The target is L-rhamnose mutarotase from Victivallis: MRNAFLLKLRPGCAEEYRRRHAAIWPDMLRALRNAGVADYTIWLDSRSGTLFAQRIVAAPERLDALRRDPVFQRWQESMAELLEPDPDGCGPSTVPLEELFHLD

The starting binder is an antibody Fv: VH: QVQLVQSGGGLVQPGGSLRVSCAASGFKYRILRMDWVRQAPGKGFEWVGRSFAFLGEVTTEYAASVRGRFTISRHTSEDLLYLELNTVKTEDTAVYFCARDIFKIPPGSSGYTLIEIWGQGTMVTVSS VL: DIQMTQSPSSVSASVGDRVIITCRASQGVRNFLAWYQQKPGRAPRLLIYDASNLQSGVPSRFSGRGSGTEFTLTINSLQPEDFATYYCQQDYSAPLTFGGGTKVEIK

Folding the sequences together gives this model.
């Protein structure tokens, strides 16, 4: 199942965001694979600072296990300083997206 | 400077309720992960629970000894974390700590360093 | 649950001594093992994270080794400020668990 959402970078953080993902921790890649996450792509609209993330998710309950994975939590904590926070909630601002069309 | 300042606690009767608070200050971004840990007088540590916020959701986990009786919650506008102790037992008597790990990636680094911060502790005494 | 067994439970030592504390996990925890120092009435202080990484501001006389199930904390030349209780802790899986502690006392 495809899953997508938006995030927002803080101003001036695009290059550091790119650099950290280019050097993503091997344990973080392992955590994603173990959770059944595949085809994970993050796109940037450089004018707005909007990040578009898309991934294939094997099962929702495996994402629950990922959220409890200590490596996943460490990675997200390390990255939070680059992202705009959610003004009304906890953690980075996020906008879930609805899939309207897909062609195999 | 970053710190965690705790408040609340005190004396409570068995079966009663109280709340311990943990306020974060000096942080540049909102707290994603926070733990509660307790230490009974003269004893070692027991993990109580964890709160983790990601993608608009908060995941909580609890030790078996407190599950169903204790609740971790957040007040997002004030960077406050709460531990609500309900249906307390004498074995819940302890100093309660909040703690946070910050895994920071230094500029130009592929690794990380850790900044760990503990609150000062809050005594909870459960006694008749 | 992963049980953490720490030894010795106490040690009497003199300034300048080398102190070694061991910690064993009932299941593998990879390198997700931390060492803490606690003085009476205080919150614990992190010394070592990920089994061997020295926390900033911690003296180099402290070192950690191990992975999987067997870990050690070494204090190479004990100083007066090192008389405290030491704990290991795993963060590999919930519930997080701690060793029973090692009290380092002045001889």
């Amino acid at each position: 199942m495809r899953n997508a959402f938006l995030l927002k970078l803080r101003p001036g953080c695009a290059e550091e965001y790119r650099r950290r993902h280019a050097a993503i921790w091997p344990d973080m890649l392992r955590a994603l694979r173990n959770a059944g996450v595949a085809d994970y792509t993050i796109w940037l609209d450089s004018r707005s600072g909007t990040l578009f993330a898309q991934r294939i998710v094997a099962a929702p309950e495996r994402l629950d296990a990922l959220r409890r994975d200590p490596v996943f939590q460490r990675w997200q904590e390390s990255m939070a300083e680059l992202l705009e926070p959610d003004p009304d909630g906890c953690g980075p601002s996020t906008v879930p997206l609805e899939e309207l069309f897909h062609l195999d | 400077q970053v710190q965690l300042v705790q408040s609340g606690g005190g004396l409570v009767q068995p079966g009663g309720s109280l709340r311990v608070s943990c306020a974060a200050s000096g942080f540049k971004y909102r707290i994603l992960r926070m733990d509660w840990v307790r230490q009974a007088p003269g004893k070692g540590f027991e993990w109580v629970g964890r709160s983790f916020a990601f993608l608009g959701e908060v995941t909580t986990e609890y030790a078996a000894s407190v599950r169903g009786r204790f609740t971790i919650s957040r007040h997002t506008s004030e960077d406050l974390l709460y531990l609500e102790l309900n249906t307390v037992k004498t074995e819940d008597t302890a100093v309660y700590f909040c703690a946070r790990d910050i895994f920071k990636i230094p500029p130009g680094s592929s690794g990380y360093t850790l900044i760990e911060i503990w609150g000062q502790g809050t005594m909870v005494t459960v006694s008749s | 649950d992963i049980q953490m067994t720490q030894s010795p439970s106490s040690v009497s030592a003199s300034v300048g001594d080398r102190v070694i504390i061991t910690c064993r996990a009932s299941q593998g925890v990879r390198n997700f093992l931390a060492w803490y120092q606690q003085k009476p009435g205080r919150a614990p202080r992190l010394l070592i994270y990920d089994a061997s990484n020295l926390q900033s501001g911690v003296p180099s006389r402290f070192s950690g080794r191990g992975s999987g199930t067997e870990f050690t904390l070494t204090i190479n030349s004990l100083q007066p400020e090192d008389f405290a209780t030491y704990y290991c802790q795993q963060d590999y899986s919930a519930p997080l668990t701690f060793g029973g502690g090692t009290k380092v006392e002045i001889k």

The site centers on the target's mostly helical stretch from R67 to E81, flanked by residues around W25 and by a loop from P85 to T94. The heavy chain (HC) makes most of the contacts, while the light chain (LC) reaches D27, V71 and R74. Binder residues always carry HC or LC here, unlabeled residues are the target's, and numbering is sequential along each chain. All structures and binding effects are computed, not measured, and may be mistaken.

The first design is HC L114Y + LC Y92R. HC L114 has no lasting target contact, and LC Y92 only grazes P70. Computed binding falls sharply. The variant has no reliable pose, so contacts cannot explain the loss.

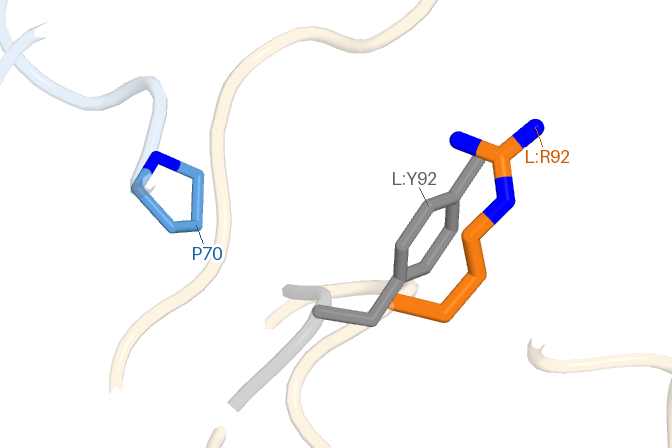
LC Y92R overlaid on the earlier pose near P70, with the old side chain gray, the new one orange and target residues blue. These views use one predicted model apiece and draw its polar contacts as dashes; only those that persist from model to model count as bonds in the text.

Next comes HC L55M + LC Y92R. The leucine rests against F5 and T94, and the tyrosine brushes P70. The calculation disfavors the pair. Methionine keeps both partners, arginine only skims D69 and P70, and HC I105 loses its packing on W25, which may contribute.

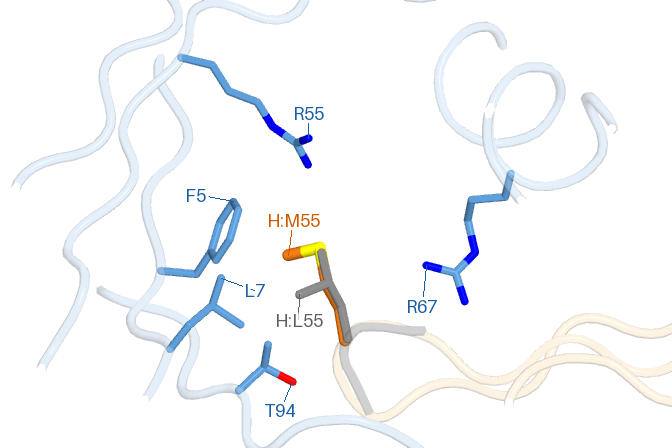
HC L55M beside F5, L7 and T94.

HC F103E + LC D91Y replaces a ring lying against R74 and an aspartate lightly touching P70 and R74. This is predicted to be strongly deleterious. No dependable pose emerges, though losing the ring against arginine is one plausible cost.

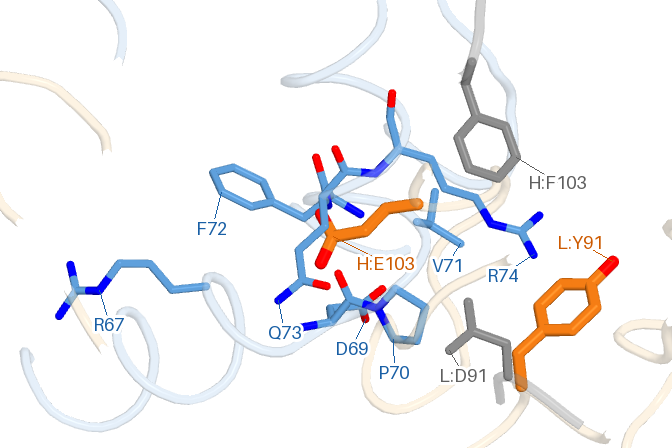
HC F103E + LC D91Y overlaid on the earlier pose near P70 and R74.

In HC R33T + HC L55M, the leucine on F5 and T94 changes along with an arginine that hydrogen-bonds to Q73, holds E77 through its backbone, and sits near the positive R74. Computed binding goes up, and this becomes the incumbent, the best design so far and the base for further mutations. Threonine keeps the backbone bond and adds a side-chain hydrogen bond to E77, while methionine packs as leucine did. Relief of charge repulsion is a likely benefit, although neither mutation is tested alone.

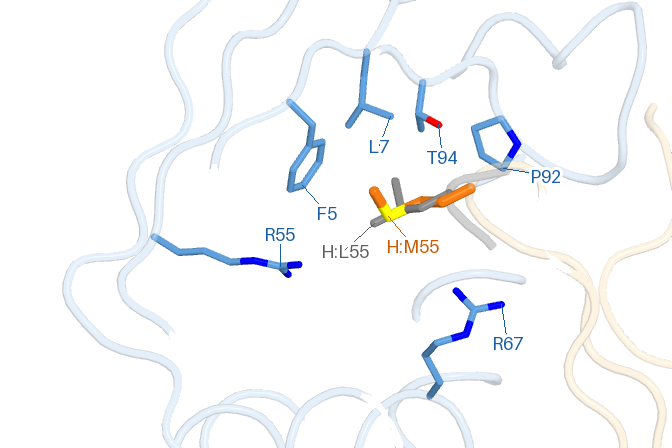
HC L55M among F5, P92 and T94.

HC R30N + LC Y92R alters two residues that now just brush G89 and P70, respectively. The calculation strongly disfavors it. Asparagine settles against P85 and G91, but the new arginine finds no stable partner. Backbone bonds from HC E57 to R67 and HC S109 to R19 disappear, perhaps outweighing the local gain.

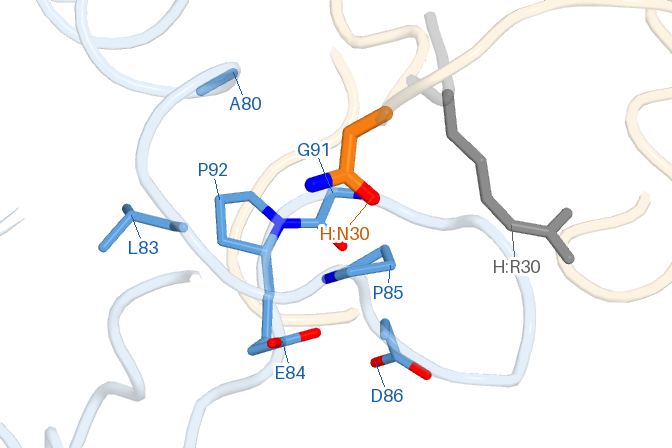
HC R30N near P85, D86 and G91.

HC R30I + LC F32Y changes the same arginine beside G89, plus a ring packed against D27, V71 and R74. The pair is predicted to be beneficial and joins the incumbent. Isoleucine nestles against A80, P85, G91 and P92, a patch suited to a nonpolar side chain. Tyrosine preserves the ring's packing and adds a hydrogen bond to D27. Either gain, or both, could be responsible.

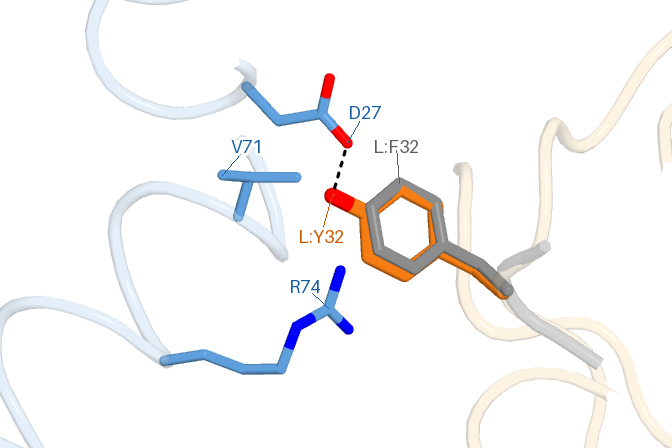
LC F32Y with D27, V71 and R74.

HC F54W + HC M55Q changes neighbors in CDR-H2. The phenylalanine lies against F72, Q76 and P92, while the methionine covers F5 and T94 and pairs its backbone with C90. Computed binding drops steeply. Tryptophan retains the ring's contacts, but glutamine loses F5 and the C90 bond. A polar amide probably suits F5 poorly, though the larger ring may also cost something.

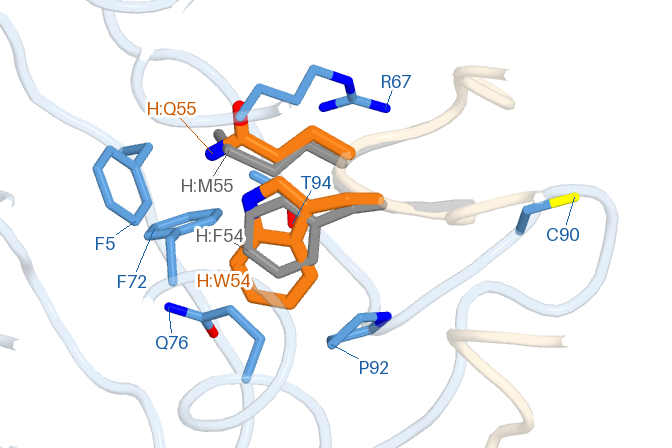
HC F54W + HC M55Q near F5, F72, C90 and T94.

HC L114Y + LC Y92R returns on the current incumbent, where the leucine still lacks a steady partner and the tyrosine grazes P70. Again the calculation strongly disfavors it. Neither new residue gains a contact, while HC I105 leaves W25 and HC F52 loses its backbone bond to R67, suggesting an indirect effect on the loops.

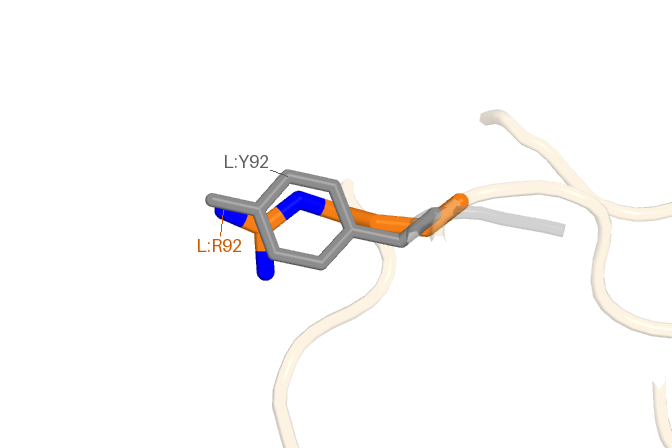
LC Y92R, with no target residue close enough to draw.

HC F103G + HC S109I replaces the ring on R74 and a serine whose backbone bonds to R19. The predicted effect is strongly deleterious. Glycine has no side chain to lay against R74, and isoleucine merely skims R19. Losing both CDR-H3 footholds probably explains the drop.

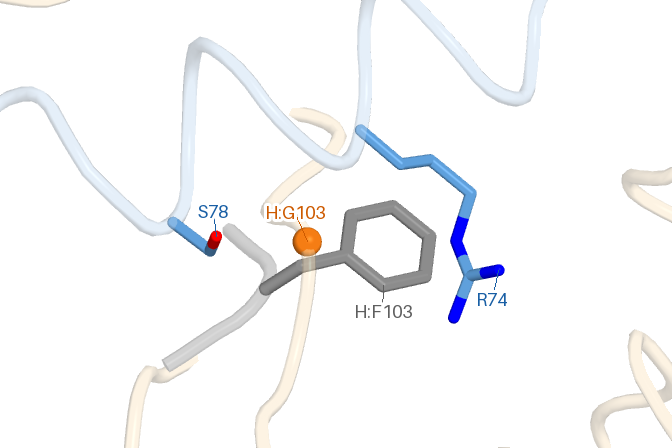
HC F103G beside R74 and S78.

HC I30N + HC L114Y + LC Y92R changes the isoleucine on the P85 patch, the leucine with no steady contact, and the tyrosine near P70. Computed binding goes down. Asparagine touches P85, G89 and G91 but gives up A80 and P92, and the other two gain nothing firm. The contacts from HC I105 to W25 and the HC F52 backbone to R67 vanish again. Still, the loss is smaller than without HC I30N, so asparagine is probably not the problem.

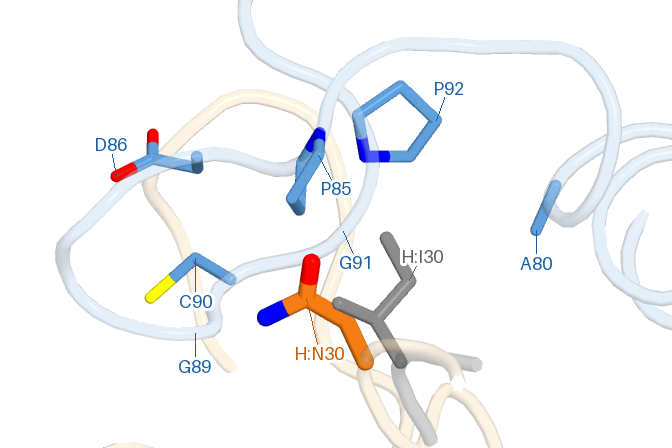
HC I30N near A80, P85, G89 and G91.

In HC P107E + HC Y112R + LC D91S, the proline grazes E16 and R19, the tyrosine leans on W25, and the aspartate by now forms a salt bridge with R74. The calculation heavily disfavors this set. Without a trustworthy pose, lost aromatic packing and charge pairing remain only possible reasons.

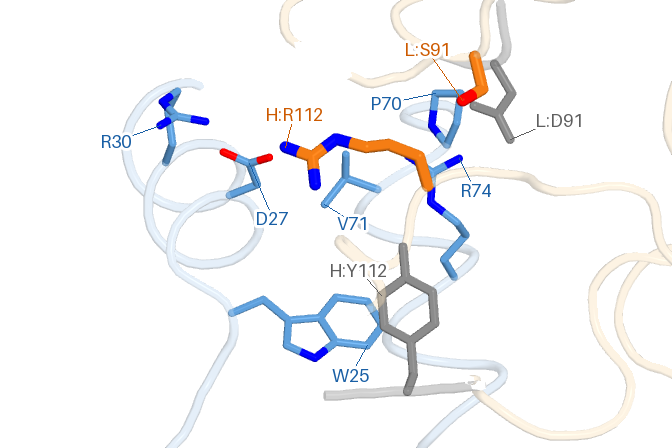
HC Y112R + LC D91S overlaid on the earlier pose near W25 and R74.

HC G56I + HC R100S + LC A94I replaces a glycine paired with the C90 backbone, an arginine salt-bridged to E77, and an alanine just reaching P70. A large fall in computed binding follows. HC I56 trades the backbone bond for packing on T94 and P96, and LC I94 only brushes R68. E77 loses the salt bridge and its bonds to the backbones of HC L32 and HC T33, which is likely costly for a charged group in an interface.

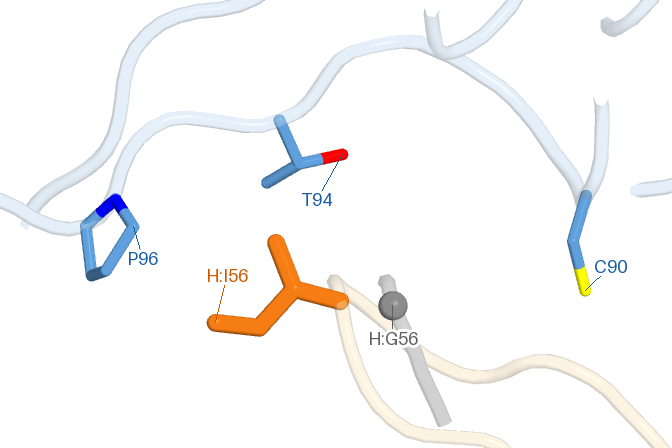
HC G56I with C90, T94 and P96.

HC I30N + HC D101F + LC Y92R revisits the isoleucine on the P85 patch and the tyrosine by P70, along with an aspartate in faint contact with E77. The calculation favors it, and all three mutations enter the incumbent. Asparagine now hydrogen-bonds to the backbones of D86 and G91, and LC R92 forms a salt bridge with D69. Phenylalanine makes no steady target contact, but might help by removing a negative charge near E77 or reshaping CDR-H3. The earlier, disfavored trio had HC L114Y in place of HC D101F, so the shared mutations seem to depend on their surroundings.

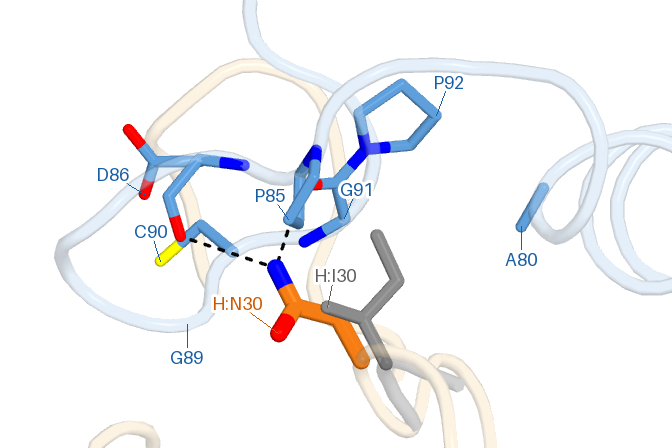
HC I30N beside P85, D86, G89 and G91.

HC F54Q + LC Y32F changes the ring on F72, Q76 and P92 and the tyrosine bonded to D27. Computed binding declines. Glutamine gains a hydrogen bond to Q76 but loses P92, while phenylalanine keeps its packing without the D27 bond. Either loss could matter.

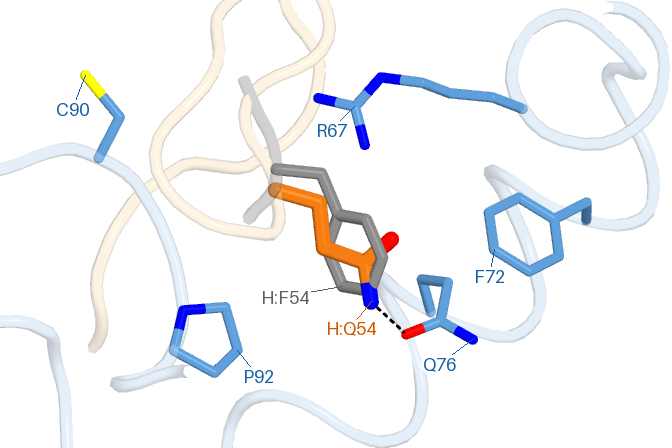
HC F54Q near F72, Q76 and P92.

HC L32H + HC F52K + HC F103K replaces a leucine on Q76, E77 and G91, a ring on R67, F72, Q73 and Q76, and the ring on R74. It is predicted to be highly deleterious, and no reliable pose results. Swapping hydrophobic packing for positive charges near R67 and R74 is a plausible cause.

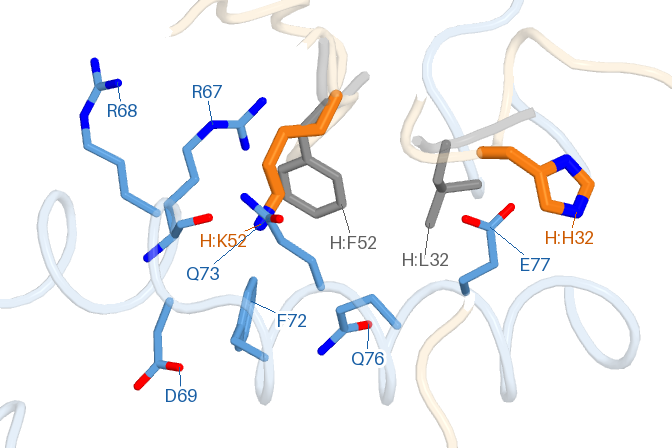
HC F52K + HC L32H overlaid on the earlier pose near R67, F72, Q76 and E77.

The best design overall is HC R30N + HC R33T + HC L55M + HC D101F + LC F32Y + LC Y92R, with computed binding far above that of the start.

Its sequence is: VH: QVQLVQSGGGLVQPGGSLRVSCAASGFKYNILTMDWVRQAPGKGFEWVGRSFAFMGEVTTEYAASVRGRFTISRHTSEDLLYLELNTVKTEDTAVYFCARFIFKIPPGSSGYTLIEIWGQGTMVTVSS VL: DIQMTQSPSSVSASVGDRVIITCRASQGVRNYLAWYQQKPGRAPRLLIYDASNLQSGVPSRFSGRGSGTEFTLTINSLQPEDFATYYCQQDRSAPLTFGGGTKVEIK

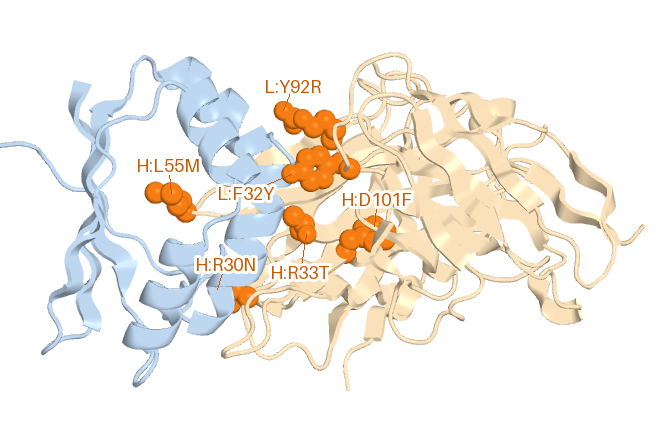
The final complex, with the target pale blue, the binder pale orange and the side chains that differ from the start as orange spheres.

Against this target, the predictions favor hydrophobic packing surrounded by matched charges, though every lesson comes from combined mutations. They favor aromatic rings at HC F52 and HC F54 against F72, HC F103 against R74, and HC Y112 against W25, with nonpolar side chains at HC L32 and HC M55. Around these, HC R100 and the small, neutral HC T33 hold E77, LC D50 and LC D91 pair with R74, and LC Y32 offers D27 a hydroxyl.

HC position 30 can take an isoleucine that packs on the P85 loop or an asparagine that bonds to its backbone. That asparagine and LC R92 appear in a favored design only alongside HC D101F, where the arginine reaches D69. The predictions argue against combinations that put positive charge near R74, strip away the central rings, take partners from E77, or include HC L114Y.